# Nanobody variants against a DUF1934 domain-containing protein

Target, a DUF1934 domain-containing protein: MEFVTDGRLYFRNGAAYVVYEESGVSGMPSGKTVLKVKDDTVRMRRAGGEVNAELYFERGKRFSSTYDTPYGSMGVEVLTNLVENGLDTETGSGKISINYDVSLEGLAEGKNQLTIDIL

Starting nanobody, numbered sequentially along the chain: QVQLQESGGGLVQAGGSLRLSCAASGRPSSIYSMGWFRQAPGKEREFVAAVVFDFNLPYYADSVKGRFTISRDNAKNTVFLQMNSLKPEDTAVYYCAGSRNPLRFRSSEEADYWGKGTQVTVSS

Folding the sequences together gives this model.
Amino acid sequence: MEFVTDGRLYFRNGAAYVVYEESGVSGMPSGKTVLKVKDDTVRMRRAGGEVNAELYFERGKRFSSTYDTPYGSMGVEVLTNLVENGLDTETGSGKISINYDVSLEGLAEGKNQLTIDIL
Amino acid sequence: QVQLQESGGGLVQAGGSLRLSCAASGRPSSIYSMGWFRQAPGKEREFVAAVVFDFNLPYYADSVKGRFTISRDNAKNTVFLQMNSLKPEDTAVYYCAGSRNPLRFRSSEEADYWGKGTQVTVSS
């Protein structure tokens, strides 16, 4: 799955922040994603629609958080296999890659590959 | 109004494969998951498989796990159900369903939108 969107990149307190909205389909609320990237760790926050999620990624580590919806909340667990921070702070461009396992407690589990190309 | 349109059903020999498609059209509002239910004659409609959109996470009924694979094409609001190693007991009308609630989409009561269904018949 691939999409292209306008985003913002800024640097604050030793971290890079990548902010973008996912491409919406007609009738679907826009979601806003904020990545906080520092060294080899990433925090991903998804908000701005009816759902909220906050995920943490660090190679070899497992983190728990919540997936919040108007219908209730469910536990989310992420096991990070690999984080590649290829962002060049001087040019403001590069690639960020995250490979991880994710589960929604009691419902579903799977594997994801997220790649962000900043031009 | 959201419309769901299934395709790909048919007659197949036991051990065979079929691939179902479901396209969502119209003015879909906050759909957070899509999936498949099935109903054999004289039986209750039962959950088969679904995918949660936010994490692209599939999940399955125990009876189809390992044989069926659900996948999604975000650009076209389409889900697919690849059905392998089909058995006569998989014979049913397969319904595409969509839900605004990803947390409990395992019951027909939790679906907000339904397709008209497509017949799958598995002969012995």
């Amino acid at each position: 799955m691939e999409f292209v969107t306008d985003g913002r990149l800024y640097f604050r307190n030793g971290a890079a922040y990548v902010v973008y909205e996912e491409s919406g389909v007609s009738g679907m609320p826009s979601g806003k994603t904020v990545l906080k990237v520092k060294d080899d760790t990433v925090r991903m926050r998804r908000a701005g629609g009816e759902v909220n999620a906050e995920l943490y990624f660090e190679r070899g580590k497992r983190f728990s958080s919540t997936y919040d919806t108007p219908y209730g909340s469910m536990g989310v667990e992420v096991l990070t296999n690999l984080v590649e921070n290829g962002l060049d702070t001087e040019t403001g461009s590069g690639k960020i890659s995250i490979n991880y396992d994710v589960s929604l407690e009691g419902l579903a589990e799977g594997k994801n590959q997220l790649t962000i190309d900043i031009l | 109004q959201v419309q769901l349109q299934e395709s790909g059903g048919g007659l197949v020999q036991a051990g065979g494969s079929l691939r179902l498609s479901c396209a969502a059209s119209g003015r879909p509002s906050s759909i957070y998951s899509m999936g498949w239910f099935r109903q054999a004659p004289g039986k209750e409609r039962e959950f088969v498989a679904a995918v949660v959109f936010d994490f692209n996470l599939p999940y399955y009924a125990d009876s189809v796990k390992g044989r069926f694979t659900i996948s999604r094409d975000n650009a076209k609001n389409t889900v697919f159900l690849q059905m392998n190693s089909l058995k006569p007991e998989d014979t049913a009308v397969y319904y595409c369903a969509g839900s605004r609630n990803p947390l409990r989409f395992r019951s027909s009561e939790e679906a907000d939108y339904w397709g008209k269904g497509t017949q799958v018949t598995v002969s012995s």

Nothing here was measured; all structures and outcomes are computed predictions.

1. With isoleucine in place of Val52, predicted affinity came out about even with the starting design, which remained the incumbent. In the binder's CDR2, valine lay against target Leu104, and isoleucine kept that contact while also reaching target Leu107. The extra methyl group seemed to fit this hydrophobic patch without adding much.

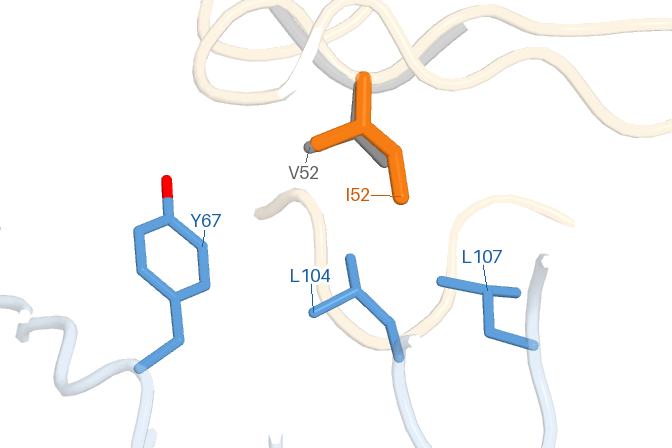
Isoleucine (orange) in place of Val52 (gray), with target Tyr67, Leu104 and Leu107 in blue. Only one of the repeated predictions is pictured each time, with dashes for its possible hydrogen bonds; only those that persist from model to model count as bonds in the text.

2. Taken together, histidine in place of Tyr59 and histidine in place of Pro102 appeared to disfavor predicted binding. In the incumbent, Tyr59 of CDR2 rested on target Leu107 and Ala108, and Pro102 of CDR3 on target Tyr67 and Thr69. The variant could not be placed reliably on the target, so its contacts were unknown and neither swap could be singled out.

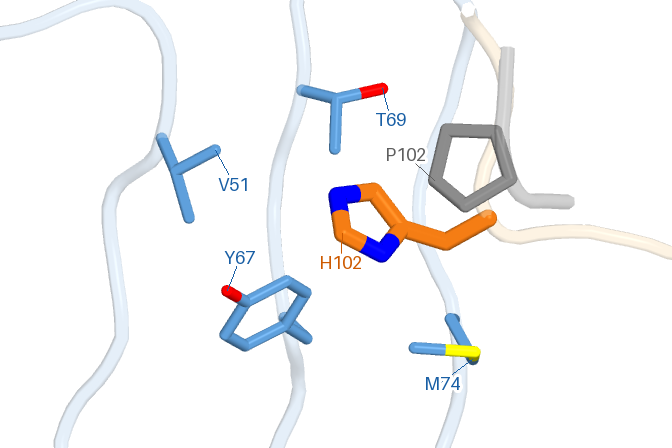
Histidine in place of Pro102, with target Val51, Tyr67, Thr69 and Met74.

3. With alanine in place of Leu57, the binder was predicted to outperform the incumbent, and replaced it. The smaller CDR2 side chain kept target Leu104, Ala108 and Glu109 but gave up Val102 and Gly110. The pose shifted: binder Pro58 formed a backbone-to-backbone hydrogen bond with target Glu109, and binder Phe55 reached target Met74. Removing bulk may have let the two backbones approach closely enough to pair.

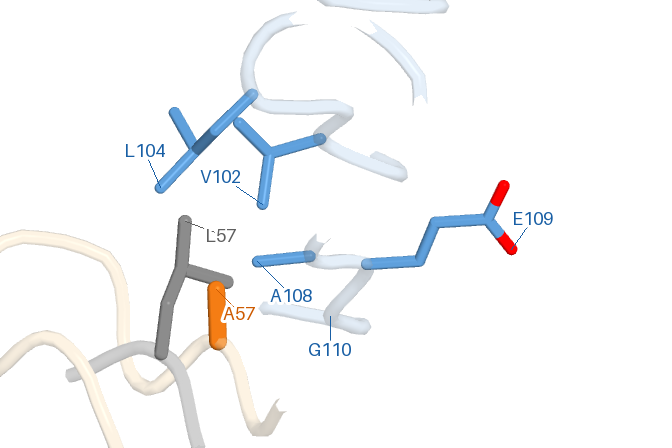
Alanine in place of Leu57, with target Val102, Leu104, Ala108, Glu109 and Gly110.

4. The swap was tyrosine in place of Phe55, and the modelled hold on the target was far looser than the incumbent's. This CDR2 phenylalanine sat among target Tyr67, Met74, Val76, Val102 and Leu104, its backbone hydrogen-bonded to target Asn112. No dependable pose emerged for the variant, but burying a hydroxyl in such a nonpolar pocket would plausibly be costly.

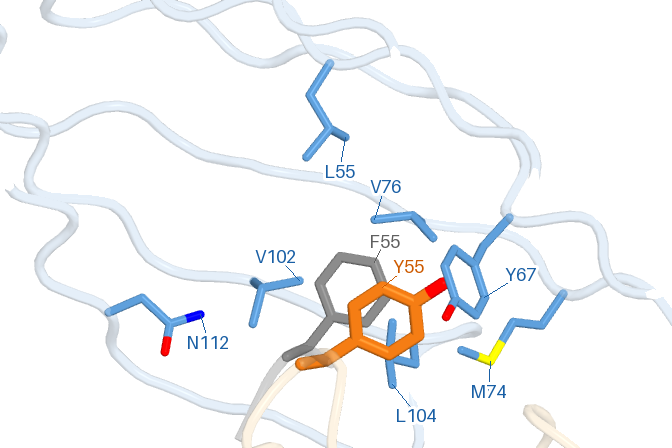
Tyrosine in place of Phe55, laid onto the earlier design's pose, with target Leu55, Tyr67, Met74, Val76, Val102, Leu104 and Asn112.

5. Leucine in place of Val52 weakened predicted binding relative to the incumbent. Leucine kept target Leu104 and added Met74, and CDR3 gained contacts at target Tyr71 and Gly72. However, binder Phe55 lost target Met74, and binder Ala57 lost target Glu109. Leucine branches farther from the backbone than valine or isoleucine, and that shape may have displaced its CDR2 neighbors.

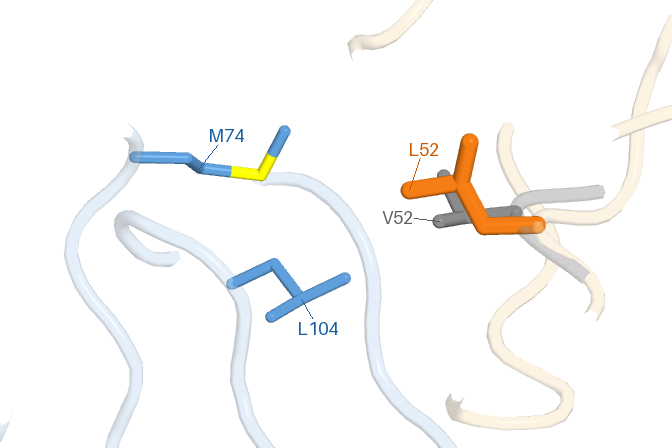
Leucine in place of Val52, with target Met74 and Leu104.

6. Tryptophan in place of Leu103 read as a loss for predicted binding. The CDR3 leucine touched target Met74, while tryptophan touched both Met74 and Glu105. The pose shifted, and Tyr32 in the binder's CDR1 came away from target Pro29. Making room for the large ring may have compromised the fit elsewhere.

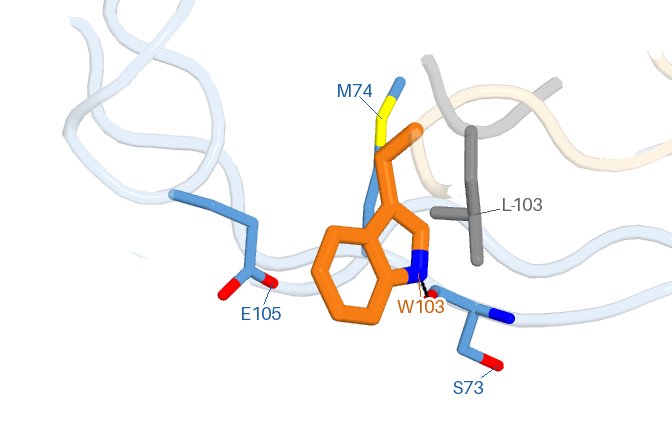
Tryptophan in place of Leu103, with target Ser73, Met74 and Glu105.

7. The computed affinity of the variant with leucine in place of Arg104 came out ahead, making it the incumbent. The CDR3 arginine had leaned on target Leu107, whereas the new leucine made no consistent contact. Target Tyr71 also changed partners, from binder Tyr32 to binder Asn101. These contacts did not explain the gain, though removing a charge beside a hydrophobic surface might have helped.

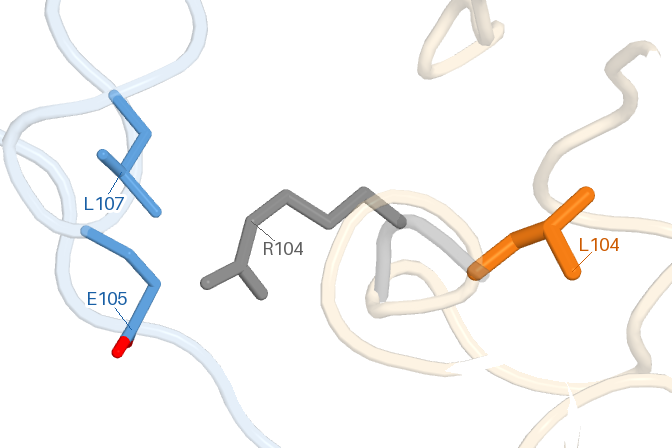
Leucine in place of binder Arg104, with target Glu105 and Leu107.

8. As a pair, isoleucine in place of Val52 and lysine in place of Asn101 appeared to favor predicted binding, and both were carried forward. Each position kept its partners, target Met74 and Leu104 for position 52 and target Tyr71 for position 101 in CDR3. Elsewhere, binder Phe53 met target Gly27 and framework Arg72 hydrogen-bonded to the backbone of target Ser26, while binder Pro102 traded target Tyr67 for Val51. Isoleucine alone had been neutral, but in an earlier design, so the credit could not be assigned.

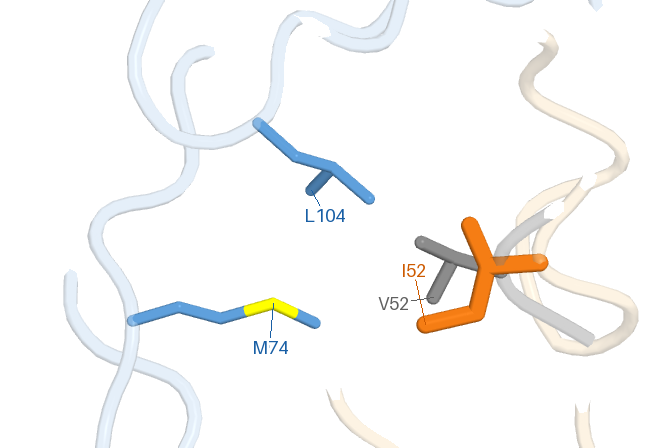
Isoleucine in place of Val52, with target Met74 and Leu104.

9. With leucine in place of Pro102, the binder was predicted to underperform the incumbent by a wide margin. Proline had contacted target Val51, Thr69 and Tyr71. Leucine instead lay against target Tyr67, Gly72 and Met74 and made a backbone-to-backbone hydrogen bond with Tyr71. Meanwhile, binder Tyr32 lost target Gly27 and Pro29 and its hydrogen bond to Glu50. Proline's rigid ring probably held CDR3 in a shape that let CDR1 seat as well.

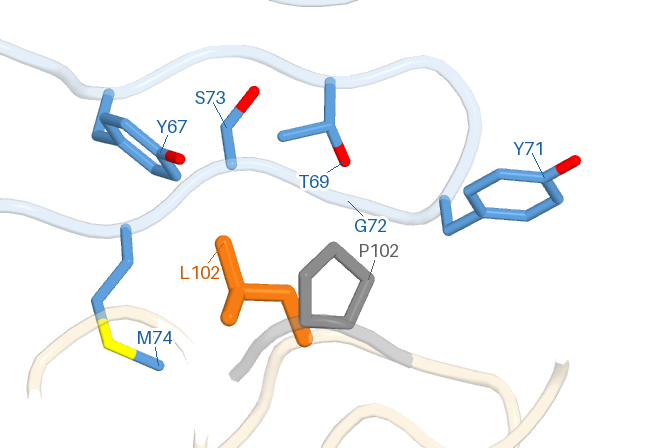
Leucine in place of Pro102, the old binder laid onto the new pose, with target Tyr67, Thr69, Tyr71, Gly72, Ser73 and Met74.

10. The swap was glutamine in place of Phe53, and the predicted hold became much looser. The CDR2 ring had covered target Gly27, whereas glutamine only grazed target Met1. Binder Tyr32 again lost target Gly27, Pro29 and Glu50, and new hydrogen bonds from binder Asn56 to target Lys111 and Asn112 did not compensate. A flat ring likely suited the exposed backbone at a glycine better than a flexible amide did.

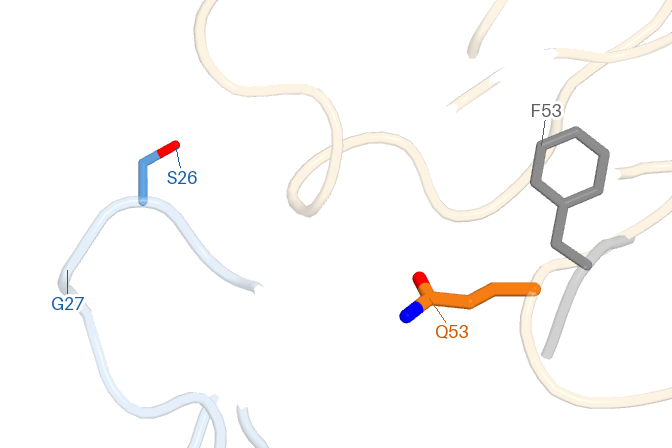
Glutamine in place of Phe53, with target Ser26 and Gly27.

11. Phenylalanine in place of Ser29 weakened modelled binding. The CDR1 serine had skimmed the target from Gly24 to Gly27, and the ring only brushed Gly27. Binder Asn56 gained hydrogen bonds, but binder Ile52 lost target Leu104, Phe53 lost target Gly27, and Phe55 lost its bond to target Asn112. The added bulk seemed to disturb CDR2 without finding a pocket of its own.

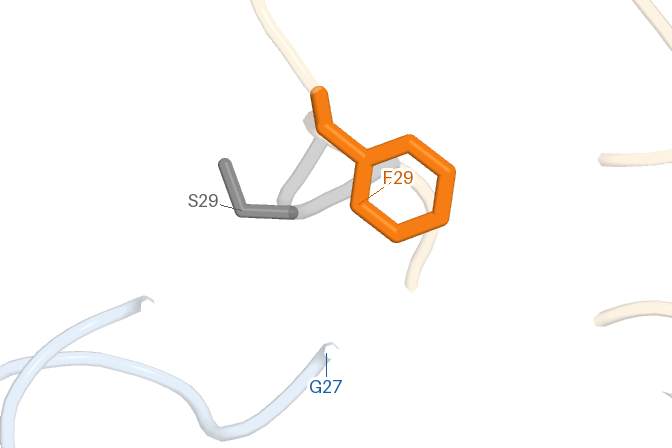
Phenylalanine in place of Ser29, the old binder laid onto the new pose, with target Gly27.

12. Asparagine in place of Tyr59 amounted to a loss for predicted binding. Both side chains touched target Ala108, but in the variant the binder's Leu104 no longer did. A short polar amide probably covered this nonpolar spot less well than the tyrosine ring.

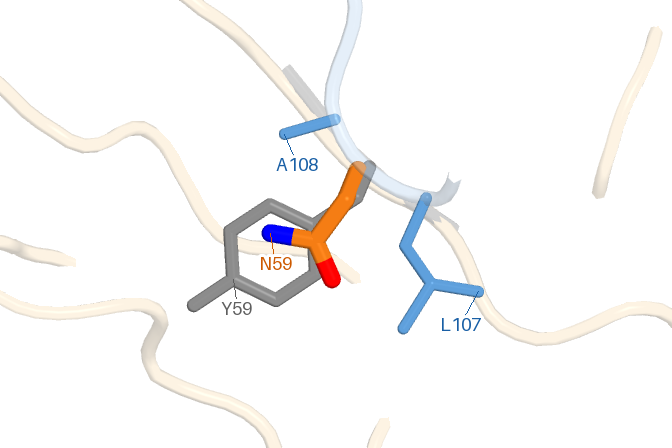
Asparagine in place of Tyr59, with target Leu107 and Ala108.

13. With asparagine in place of Tyr59 and phenylalanine in place of Leu103, expected affinity came out far behind the incumbent's. Position 59 went from resting on target Ala108 to only grazing it and Leu107. Binder Leu103 had lain along target Tyr71, Gly72, Ser73 and Met74, but phenylalanine found no stable partner. The drop exceeded that for asparagine alone, suggesting that the ring at 103 added harm, at least in this pairing.

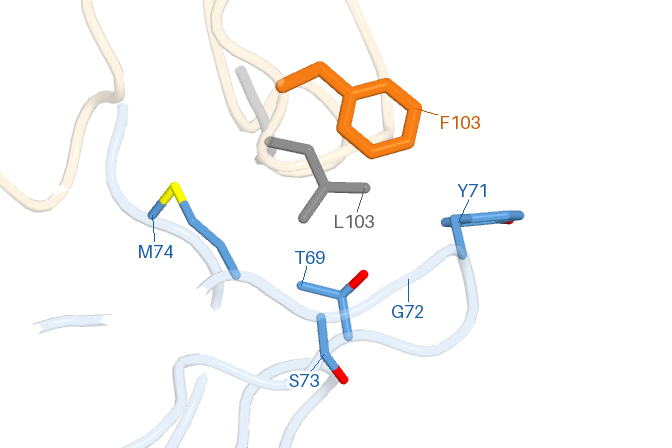
Phenylalanine in place of Leu103, with target Thr69, Tyr71, Gly72, Ser73 and Met74.

14. Together, glutamate in place of Asp54 and glutamate in place of Lys101 appeared to strongly disfavor predicted binding. Asp54 in CDR2 had formed a salt bridge with target Arg46 and a hydrogen bond with target Tyr67, while binder Lys101 lay on target Tyr71. The variant docked differently, with Glu54 against target Arg8 and Glu101 bonding to target Tyr17 and Lys36. The longer acid, the charge reversal or both could have undone the original pose.

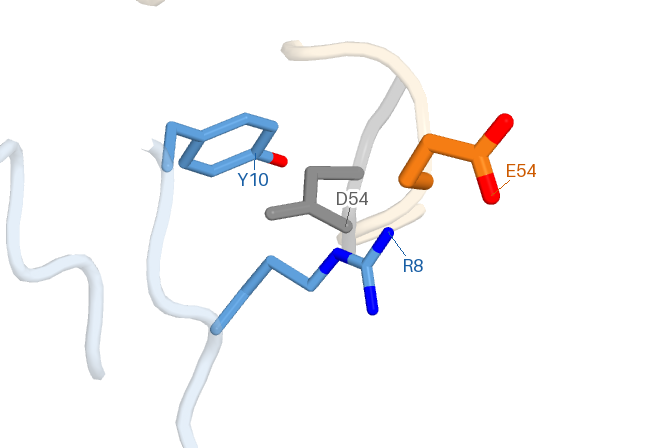
Glutamate in place of Asp54, the old binder laid onto the new pose, with target Arg8 and Tyr10.

15. With tryptophan in place of Tyr59 and isoleucine in place of Leu103, the binder was predicted to fall far short of the incumbent. Tryptophan kept target Ala108 and added Leu107, but isoleucine lost leucine's steady contact with target Tyr71 through Met74. Binder Tyr32 and Phe53 also left target Gly27. Branching near the backbone may have fitted position 103 poorly, though neither swap was tested alone.

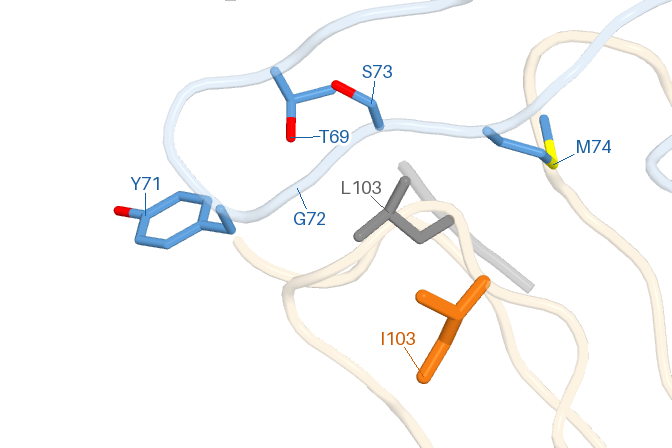
Isoleucine in place of Leu103, with target Thr69, Tyr71, Gly72, Ser73 and Met74.

16. The swap was lysine in place of Pro58; the computed hold was tighter, and the variant became the incumbent. This CDR2 position kept its backbone hydrogen bond with target Glu109, and no salt bridge appeared. Binder Ala57 regained target Leu104, Pro102 returned from target Val51 to Tyr67, and Phe55 exchanged target Met74 and Val76 for target Leu55. Releasing proline's constraint on the backbone may have let CDR2 settle more comfortably.

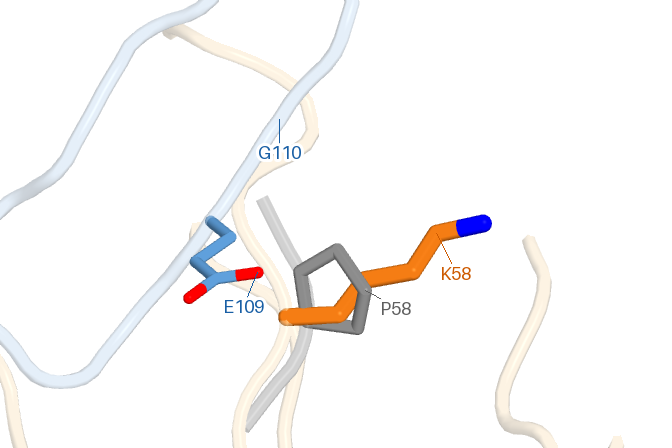
Lysine in place of Pro58, with target Glu109 and Gly110.

17. Glycine in place of Ser29 left predicted binding essentially unchanged, and the incumbent stayed. Serine had lightly touched target Ser26 and Gly27, and glycine made equally faint contact with target Gly24, Val25 and Gly27. The serine side chain apparently contributed little at this edge of the interface.

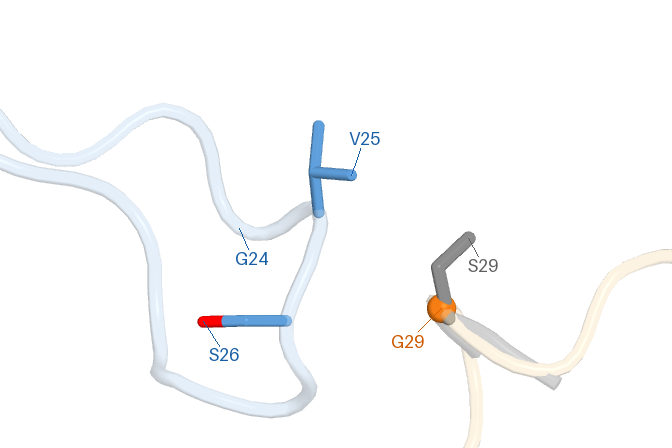
Glycine in place of Ser29, with target Gly24, Val25 and Ser26.

18. Tyrosine in place of Pro102, with arginine in place of binder Leu104, read as a large loss for predicted binding. Position 102 left target Tyr67 and Thr69 for Met74. The leucine had by now settled against target Met74, Glu105 and Leu107, whereas arginine merely brushed Glu105. Binder Phe53, Asp54 and Arg72 also lost contacts along the target's Ser26 to Pro29 loop. The result agreed with the earlier preferences for proline and leucine, though each swap's share was unknown.

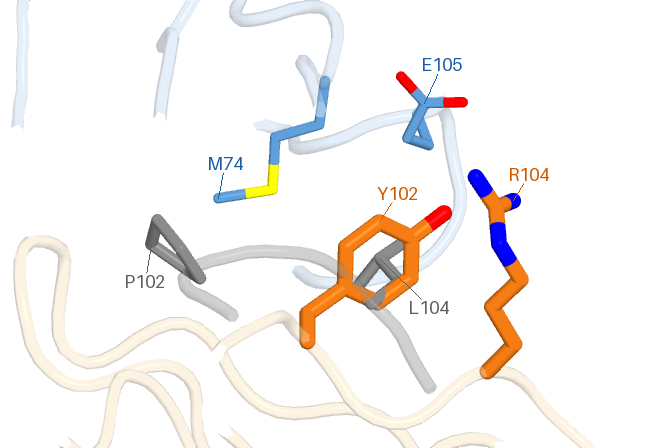
Tyrosine in place of Pro102 and arginine in place of binder Leu104, the old binder laid onto the new pose, with target Met74 and Glu105.

The best design was variant 16, predicted to bind far better than the start. It carried isoleucine in place of Val52, alanine in place of Leu57, lysine in place of Pro58, lysine in place of Asn101 and leucine in place of Arg104.

Final sequence: QVQLQESGGGLVQAGGSLRLSCAASGRPSSIYSMGWFRQAPGKEREFVAAVIFDFNAKYYADSVKGRFTISRDNAKNTVFLQMNSLKPEDTAVYYCAGSRKPLLFRSSEEADYWGKGTQVTVSS

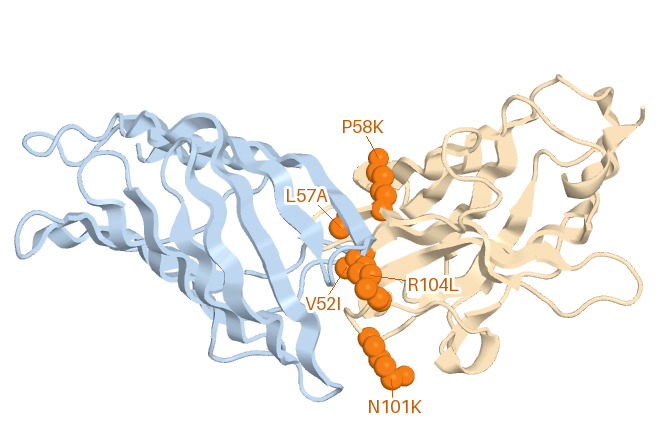
The whole final complex, with the target in pale blue, the binder in pale orange and the side chains that differ from the start as orange spheres.

Against this target, the predictions favored a CDR2 that set Phe55 in the hydrophobic pocket around target Tyr67, Val102 and Leu104, with Asp54 beside it engaging target Arg46 and Tyr67. They favored valine or isoleucine at binder position 52, phenylalanine at 53 over target Gly27, and tyrosine at 59 on target Leu107 and Ala108. A small residue suited position 57, and lysine was preferred to proline at 58, where the backbone paired with target Glu109.

In CDR3, the favored arrangement had Lys101 on target Tyr71, a rigid Pro102 on target Tyr67 and Thr69, and leucines at 103 and 104 around target Met74. Tyr32 in CDR1 was never swapped, but it lost contacts with the target's Gly27 to Pro29 loop in several poorer variants.

The predictions argued against a ring hydroxyl at binder position 55, polar amides at 53 or 59, leucine at 52, bulk at 29 or 57, aromatic rings at 103, arginine at 104 and replacing Pro102. Glutamates at 54 and 101 together also fared badly. A larger side chain that gained contacts locally often cost others across the interface, so the predictions favored swaps that kept all three loops seated.